# Designing a minibinder for a Rhodococcus STAS domain

The surface covered by this 79-residue minibinder lay on a STAS domain-containing protein from Rhodococcus. It combined loops bearing charged and greasy side chains with helical stretches, one rich in arginine. Every structure and effect on binding described here came from computation, and none was measured.

Target sequence: MTTVTQRKVTSLWVTRSDQPPLCRTSSGADFSTERISSALVRVAVAGELDMRNAPALCSYAGARLHTSSRVVLDLSDVDFFGSAGLTVFEELDTLARRRSSRWALVGGRAVNRLLRVLGEPVYAHATLDSAIHALRAPI

Starting binder: SEEEKKEIEKYLEEIEELIDPDDPFDVRYLEKLKELYESGEVPPETLLIFLPEEKRIAELIKEYKKKQKKKKKGGKKNN

Backbone model:
């Protein structure tokens, strides 16, 4: 397994179009990218999303939204979701508006608990398929 | 600074008073906040940016739980 650090997608490892998803570890969380289609990528987070790593996730997911018109942020494997994680949603909203792109959230137990008490400011899809469907639907 | 650390510790004490000690999610949430402070991994100024929001969230969770109990008692009370 070749670990590709950094947000850059390099064609080096990677001389083939079906290359493994990029992975990044950031202070208690693992980020990964999986291409769903030419215009849609999944950014998945596992572990603990908090003050240590929310800025890194902003950069990581933001870079994918810059290079793809549609991003699913998948938090279903997140075991802890601190309020610093909300800044990621704000950043993605800002970038999506600026670039006429879209993003959708796949929730999980930790993030949904927080979203519920906040009045559900972001729609959390229960499954990846639901989020993908929403992003492929015409505006 | 020592004033920043004192302020952080005050927020953590206030949050501890707000959480439900019988709720494993609340307990883990508080433990994580304490770990972030004690480990030194997060600069004090960053903690002070987020801890007021964490306290507000703890207050909202407590209010949410009161509403659940009040709805049950409200049914008895309003009868």
């Amino acid at each position: 397994m070749t670990t590709v650090t950094q947000r850059k997608v390099t064609s080096l490892w990677v001389t083939r179009s079906d290359q493994p998803p990029l992975c990044r570890t950031s202070s208690g969380a693992d980020f990964s990218t999986e291409r769903i289609s030419s215009a849609l990528v999944r950014v998945a987070v596992a572990g603990e999303l908090d003050m240590r790593n929310a800025p890194a996730l902003c950069s990581y997911a933001g870079a994918r939204l810059h290079t793809s018109s549609r991003v699913v942020l998948d938090l279903s494997d997140v075991d802890f979701f601190g309020s610093a994680g909300l800044t990621v949603f704000e950043e993605l909203d800002t970038l999506a508006r600026r670039r006429s792109s879209r993003w959708a959230l796949v929730g999980g137990r930790a993030v949904n608990r927080l979203l519920r008490v906040l009045g559900e400011p972001v729609y959390a899809h229960a499954t990846l398929d639901s989020a993908i469907h929403a992003l492929r639907a015409p505006i | 600074s020592e004033e920043e650390k004192k302020e952080i510790e005050k927020y953590l004490e206030e949050i501890e008073e707000l959480i439900d000690p019988d709720d494993p999610f609340d307990v883990r949430y508080l433990e994580k906040l304490k770990e972030l402070y004690e480990s030194g991994e997060v600069p004090p100024e960053t903690l002070l940016i987020f801890l007021p929001e964490e306290k507000r969230i703890a207050e909202l969770i407590k209010e949410y739980k009161k509403k659940q109990k009040k709805k049950k008692k409200g049914g008895k009370k309003n009868n």

The binder's second helix lay across target E48, D50, M51, R52 and F80, while its third ran from target M51 past S83 to L114 and V117. Binder D23 and D26 faced target R113. Each variant was compared with the working design, the best so far, and arrows always denote changes to the binder.

## The flanks at target R52 and R113

D23→V + L36→Y was predicted to be strongly deleterious. Binder D23 had formed a salt bridge with target R113, and L36 had rested against target D50, M51 and R52. The variant could not be placed reliably, so any blame on lost charge or added bulk remained conjecture.

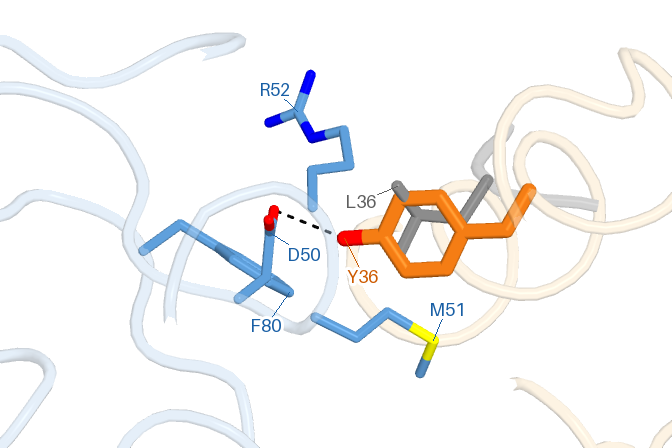
L36→Y beside target D50, M51, R52 and F80, with the old side chain gray, the new one orange and target residues blue. Dashes in these pictures mark polar contacts in a single prediction; some don't hold up in repeat predictions, and the text doesn't count them.

D23→W + D26→Y was predicted to be deleterious. The aspartates had paired with target R113, whereas the aromatic replacements lay against target V117. Binder E54 also lost its hydrogen bond to the backbone of target S83. The new hydrophobic contact apparently did not repay the polar losses.

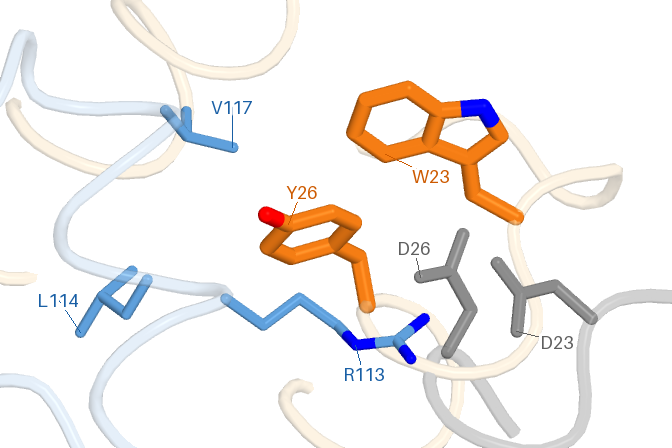
D23→W and D26→Y with target R113, L114 and V117.

For D26→R + L60→V, the predicted effect was strongly deleterious. Arginine gave up the salt bridge to target R113 and found no lasting partner, plausibly because like charges repel. Valine, like the leucine before it, only grazed target V117 and L118.

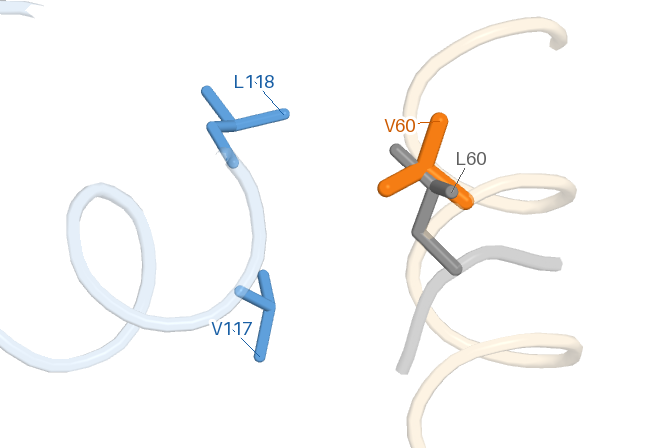
L60→V near target V117 and L118.

## The second helix against the target's loops

Y29→L + K32→Y was predicted to be deleterious. Both new side chains still met target F80, but leucine lost tyrosine's contact with target G82 and its hydrogen bond to the S83 backbone. Removing the lysine broke a salt bridge with target E48. Covering F80 was seemingly not enough.

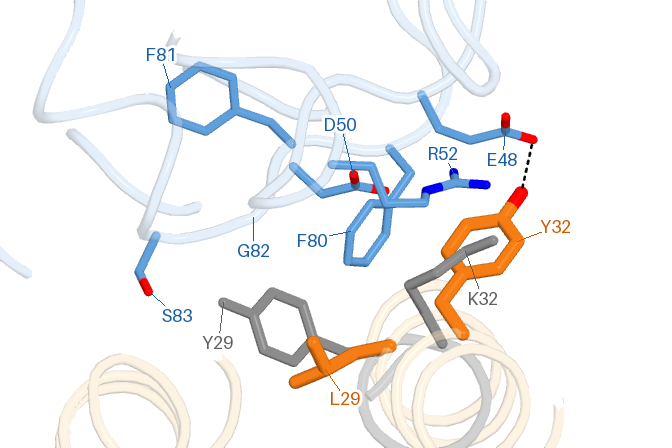
Y29→L and K32→Y among target E48, R52, F80, G82 and S83.

K32→M + L36→F was predicted to be strongly deleterious. No dependable pose emerged, so the new contacts were unknown. Methionine could not have reproduced lysine's salt bridge with target E48, and phenylalanine added bulk where leucine had met target D50, M51 and R52.

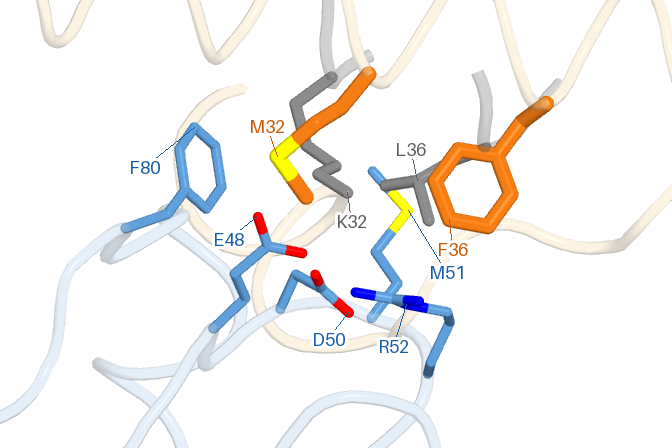
K32→M and L36→F, overlaid on the earlier design's pose, with target E48, D50, M51, R52 and F80.

The pairing L36→F + E41→V was predicted to be deleterious. Phenylalanine kept leucine's partners, but valine lost the salt bridge and packing that binder E41 had made with target R52. Farther away, binder E54 and I57 loosened their hold on target S83 and L114, suggesting that the disturbance spread.

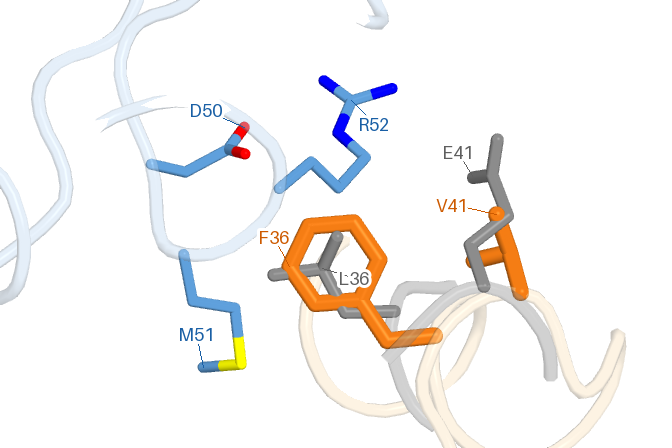
L36→F and E41→V facing target D50, M51 and R52.

## Around target S83

E54→D + L60→W was predicted to be neutral, and the working design stayed as it was. The shorter acid still hydrogen-bonded to target S83 but lost glutamate's backbone bond and packing there. Tryptophan settled against target L118, which leucine had only brushed, so a gain may have offset a loss.

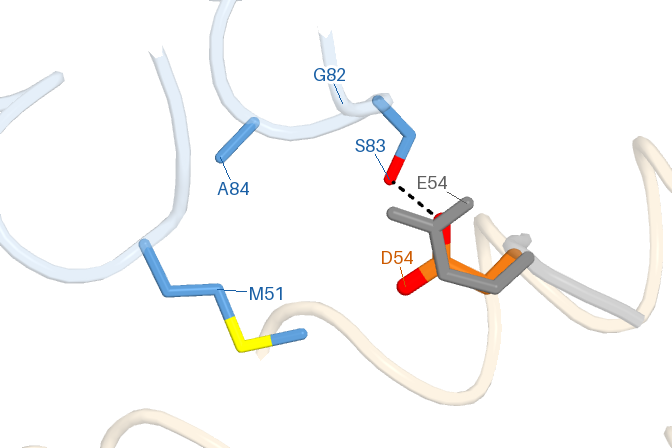
E54→D beside target M51, G82, S83 and A84.

R28→S + Y29→K was predicted to be deleterious. Serine could not replace arginine's salt bridge with target E48. Lysine still lay along target F80 but lacked tyrosine's contacts with G82 and the S83 backbone, so the variant probably lost grip at both positions.

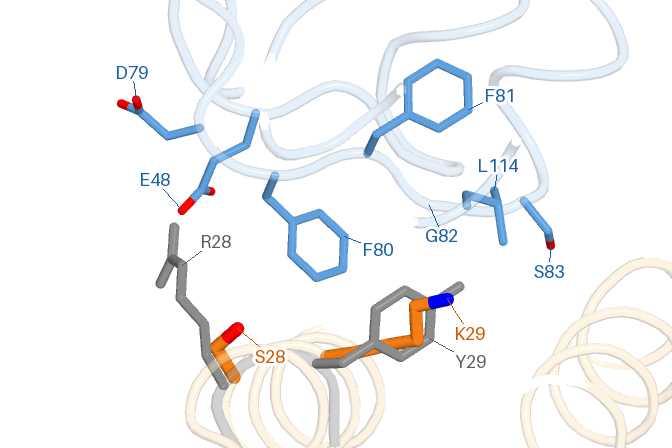
R28→S and Y29→K with target E48, F80, G82 and S83.

L33→A + E54→D was predicted to be strongly deleterious. The model gave no trustworthy binding pose. Binder L33 had hardly reached target M51, so its contacts did not explain the result. Since E54→D had been tolerated with another partner, L33 may have supported the binder's own fold.

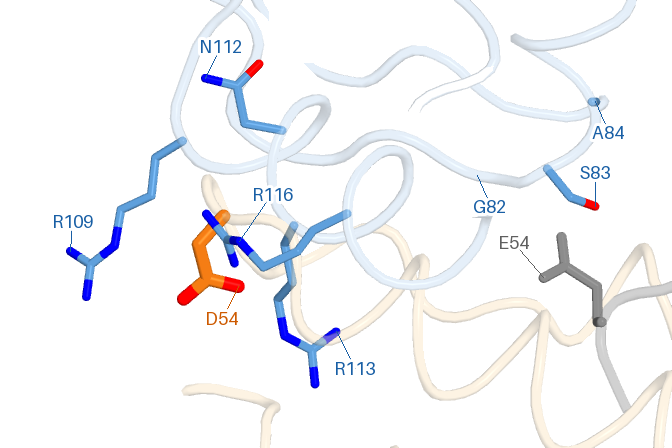
E54→D, overlaid on the earlier design's pose, with target residues including G82, S83 and A84.

F50→Y + E53→L was predicted to be beneficial. Tyrosine kept phenylalanine's contacts with target M51 and A84, though not T87 in this model. Leucine nestled against target S83, which glutamate had only skimmed. Elsewhere, binder Y29 reached target L114 and binder T46 reached target M51. Replacing a little-used charge with a nonpolar group may have tightened the fit, although neither change was tested alone. Both entered the working design.

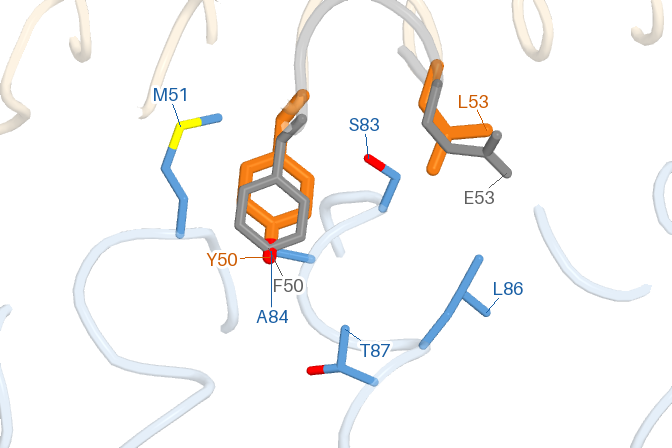
F50→Y and E53→L against target M51, S83, A84, L86 and T87.

## The target's M51 loop and arginine-rich helix

Y29→F + L36→Q was predicted to be deleterious. Glutamine added a hydrogen bond to the backbone of target M51, but phenylalanine, lacking tyrosine's hydroxyl, kept target F80 and lost L114. The salt bridge between binder E41 and target R52 also disappeared. A new hydrogen bond thus did not guarantee a better interface.

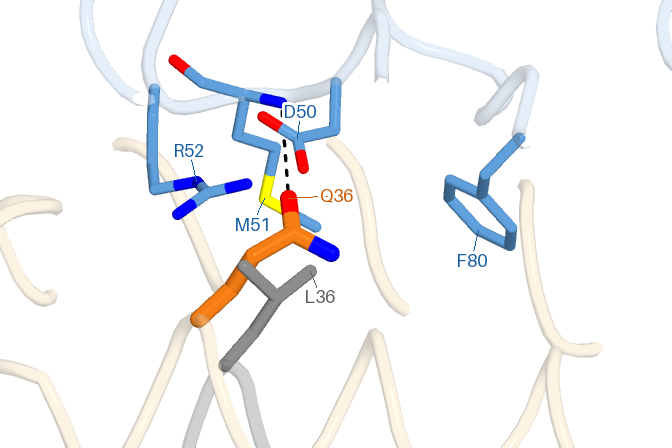
L36→Q beside target D50, M51, R52 and F80.

The prediction for K32→E + L36→M was deleterious. Reversing the charge traded a salt bridge with target E48 for one with R52, but put an acid close to target E48 and D50. That repulsion may have outweighed methionine's wider contact, which added target M51 and F80.

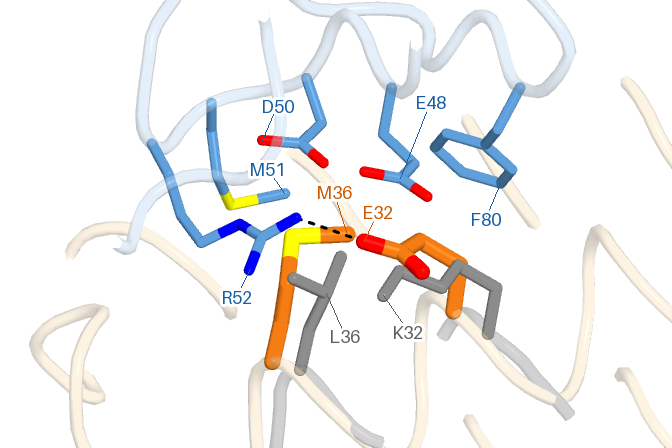
K32→E and L36→M among target E48, D50, M51, R52 and F80.

I49→K + I61→Q was predicted to be beneficial. Binder position 49 had no persistent target contact before or after. At 61, isoleucine had simply leaned on target R113 and V117, whereas glutamine kept V117 and hydrogen-bonded to R116 and the R113 backbone. Its amide plausibly suited this partly polar surface, though the lysine may have helped indirectly. Salt bridges from binder D23 to target R113 and binder R28 to target E48, absent from the previous working design, returned. Both changes were carried forward.

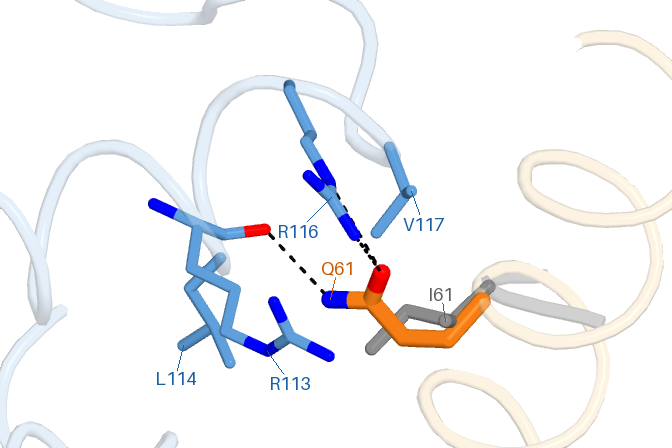
I61→Q with target R113, L114, R116 and V117.

D26→G + L47→A was predicted to be strongly deleterious. Glycine removed a salt bridge with target R113, and alanine scarcely reached target M51, which leucine had covered. Binder F25, R28 and Y29 lost contacts too, perhaps because glycine, a poor helix former, unsettled their helix.

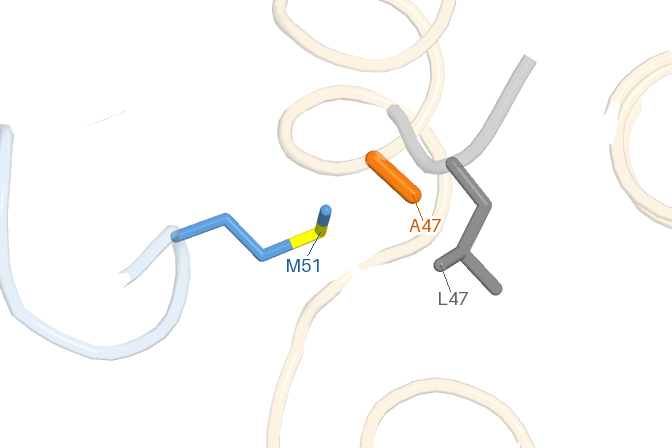
L47→A next to target M51.

Y29→I + L36→K was predicted to be deleterious. Lysine kept leucine's neighbours and formed a salt bridge with target D50, but brought positive charge near target R52. Isoleucine retained target F80 while losing G82 and L114, again suggesting that tyrosine's reach mattered.

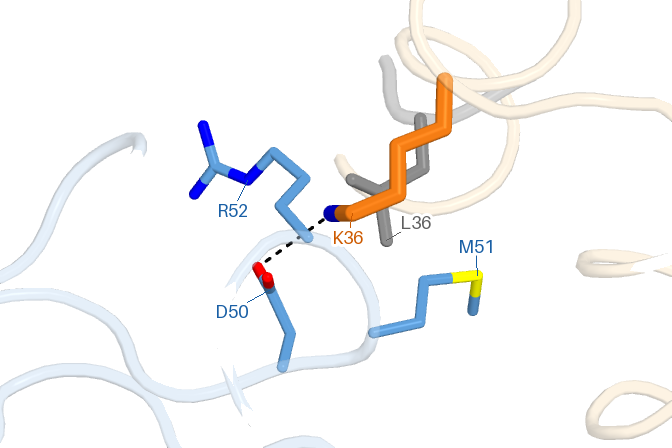
L36→K facing target D50, M51 and R52.

## Target F80 and the surrounding surface

For K32→P + E41→Q, the predicted effect was strongly deleterious. Proline still touched target F80 but lost the salt bridge with E48, and it probably strained the binder's helix. Glutamine stayed against target R52, with a hydrogen bond replacing the salt bridge.

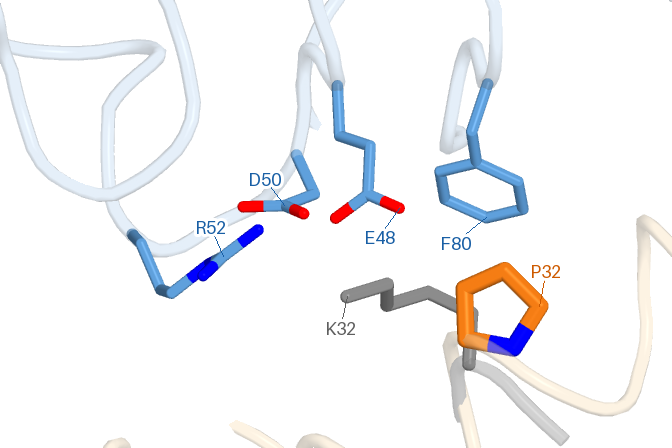
K32→P near target E48, D50, R52 and F80.

K32→I + E41→D was predicted to be deleterious. Isoleucine lay against target E48 and F80 without lysine's charge pairing. Aspartate kept glutamate's charge but only just reached target R52, suggesting that length mattered as well as sign.

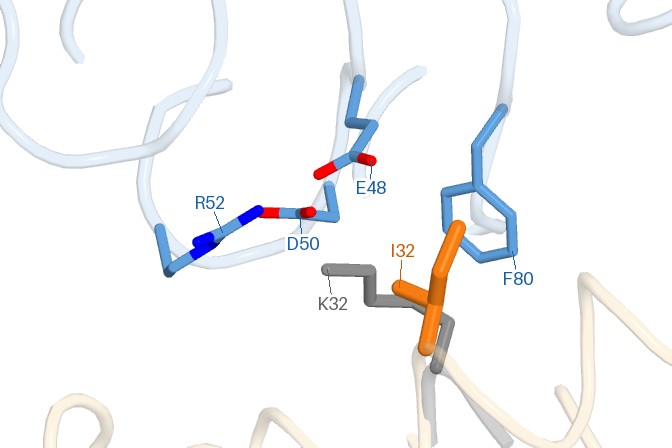
K32→I near target E48, D50, R52 and F80.

Y29→F + Q61→F was predicted to be deleterious. At 29, phenylalanine lost target G82 and L114 and made only glancing contact with F80. At 61, the ring lay against target R113, L114 and V117 but could not make glutamine's hydrogen bonds. Either loss could have been responsible.

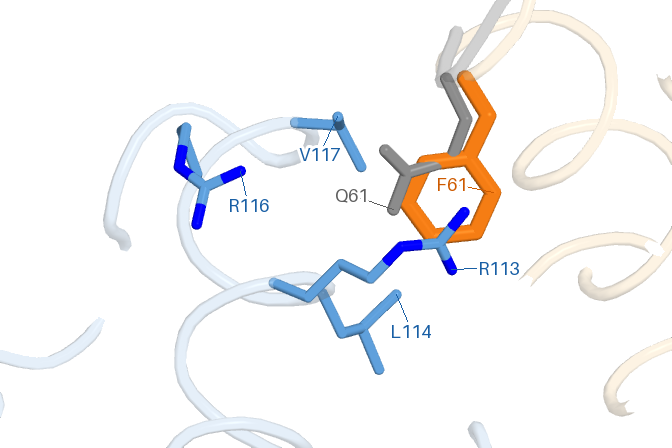
Q61→F against target R113, L114, R116 and V117.

K32→V + Y50→Q was predicted to be strongly deleterious. Valine kept target F80 but gave up the salt bridge with E48. In the working design, binder Y50 had spanned target M51, S83, A84 and T87. Glutamine retained M51 and hydrogen-bonded to S83 but left A84 and T87, probably a poor exchange for a broad ring.

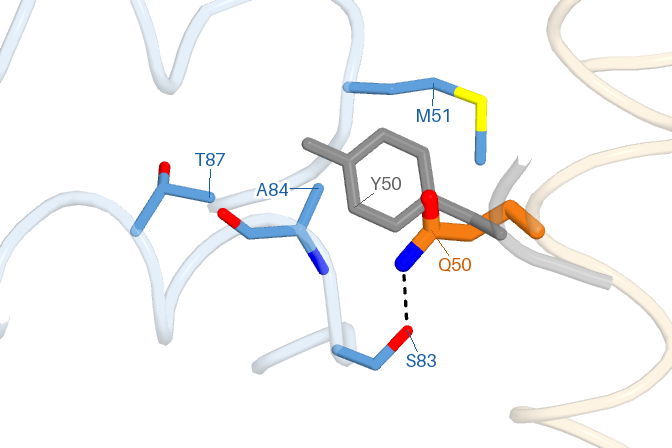
Y50→Q with target M51, S83, A84 and T87.

## The interface as a whole

The best design carried I49→K + F50→Y + E53→L + I61→Q. Together these changes were predicted to be strongly beneficial relative to the start, and the interface was modelled with confidence.

Final binder: SEEEKKEIEKYLEEIEELIDPDDPFDVRYLEKLKELYESGEVPPETLLKYLPLEKRIAELQKEYKKKQKKKKKGGKKNN

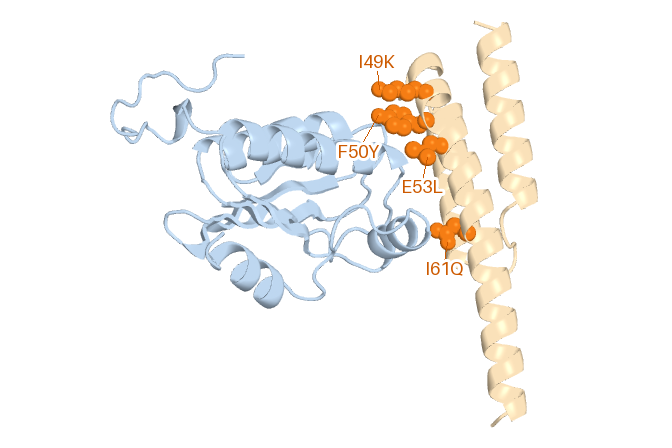
The final complex, with the target pale blue, the binder pale orange and side chains that differ from the start as orange spheres.

Because changes always came in pairs, preferences at single positions remained inferences. At the centre, the predictions favored an aromatic ring at binder 50 over target M51 and A84, leucine at 47 against M51, and leucine at 53 beside a hydrogen-bonding acid at 54 against target S83. They also favored tyrosine at binder 29, reaching from target F80 to L114, and glutamine at 61, bonding to target R113 and R116.

Around the rim, the predictions favored matched charges: binder D23 and D26 for target R113, binder R28 and K32 for target E48, and the long acid E41 for target R52. Leucine remained the choice at binder 36, where aromatic, polar and charged replacements all appeared in deleterious variants. They argued against trading salt bridges for hydrophobic contact, trimming L33 or L47 to alanine, and putting glycine or proline into the binder's second helix.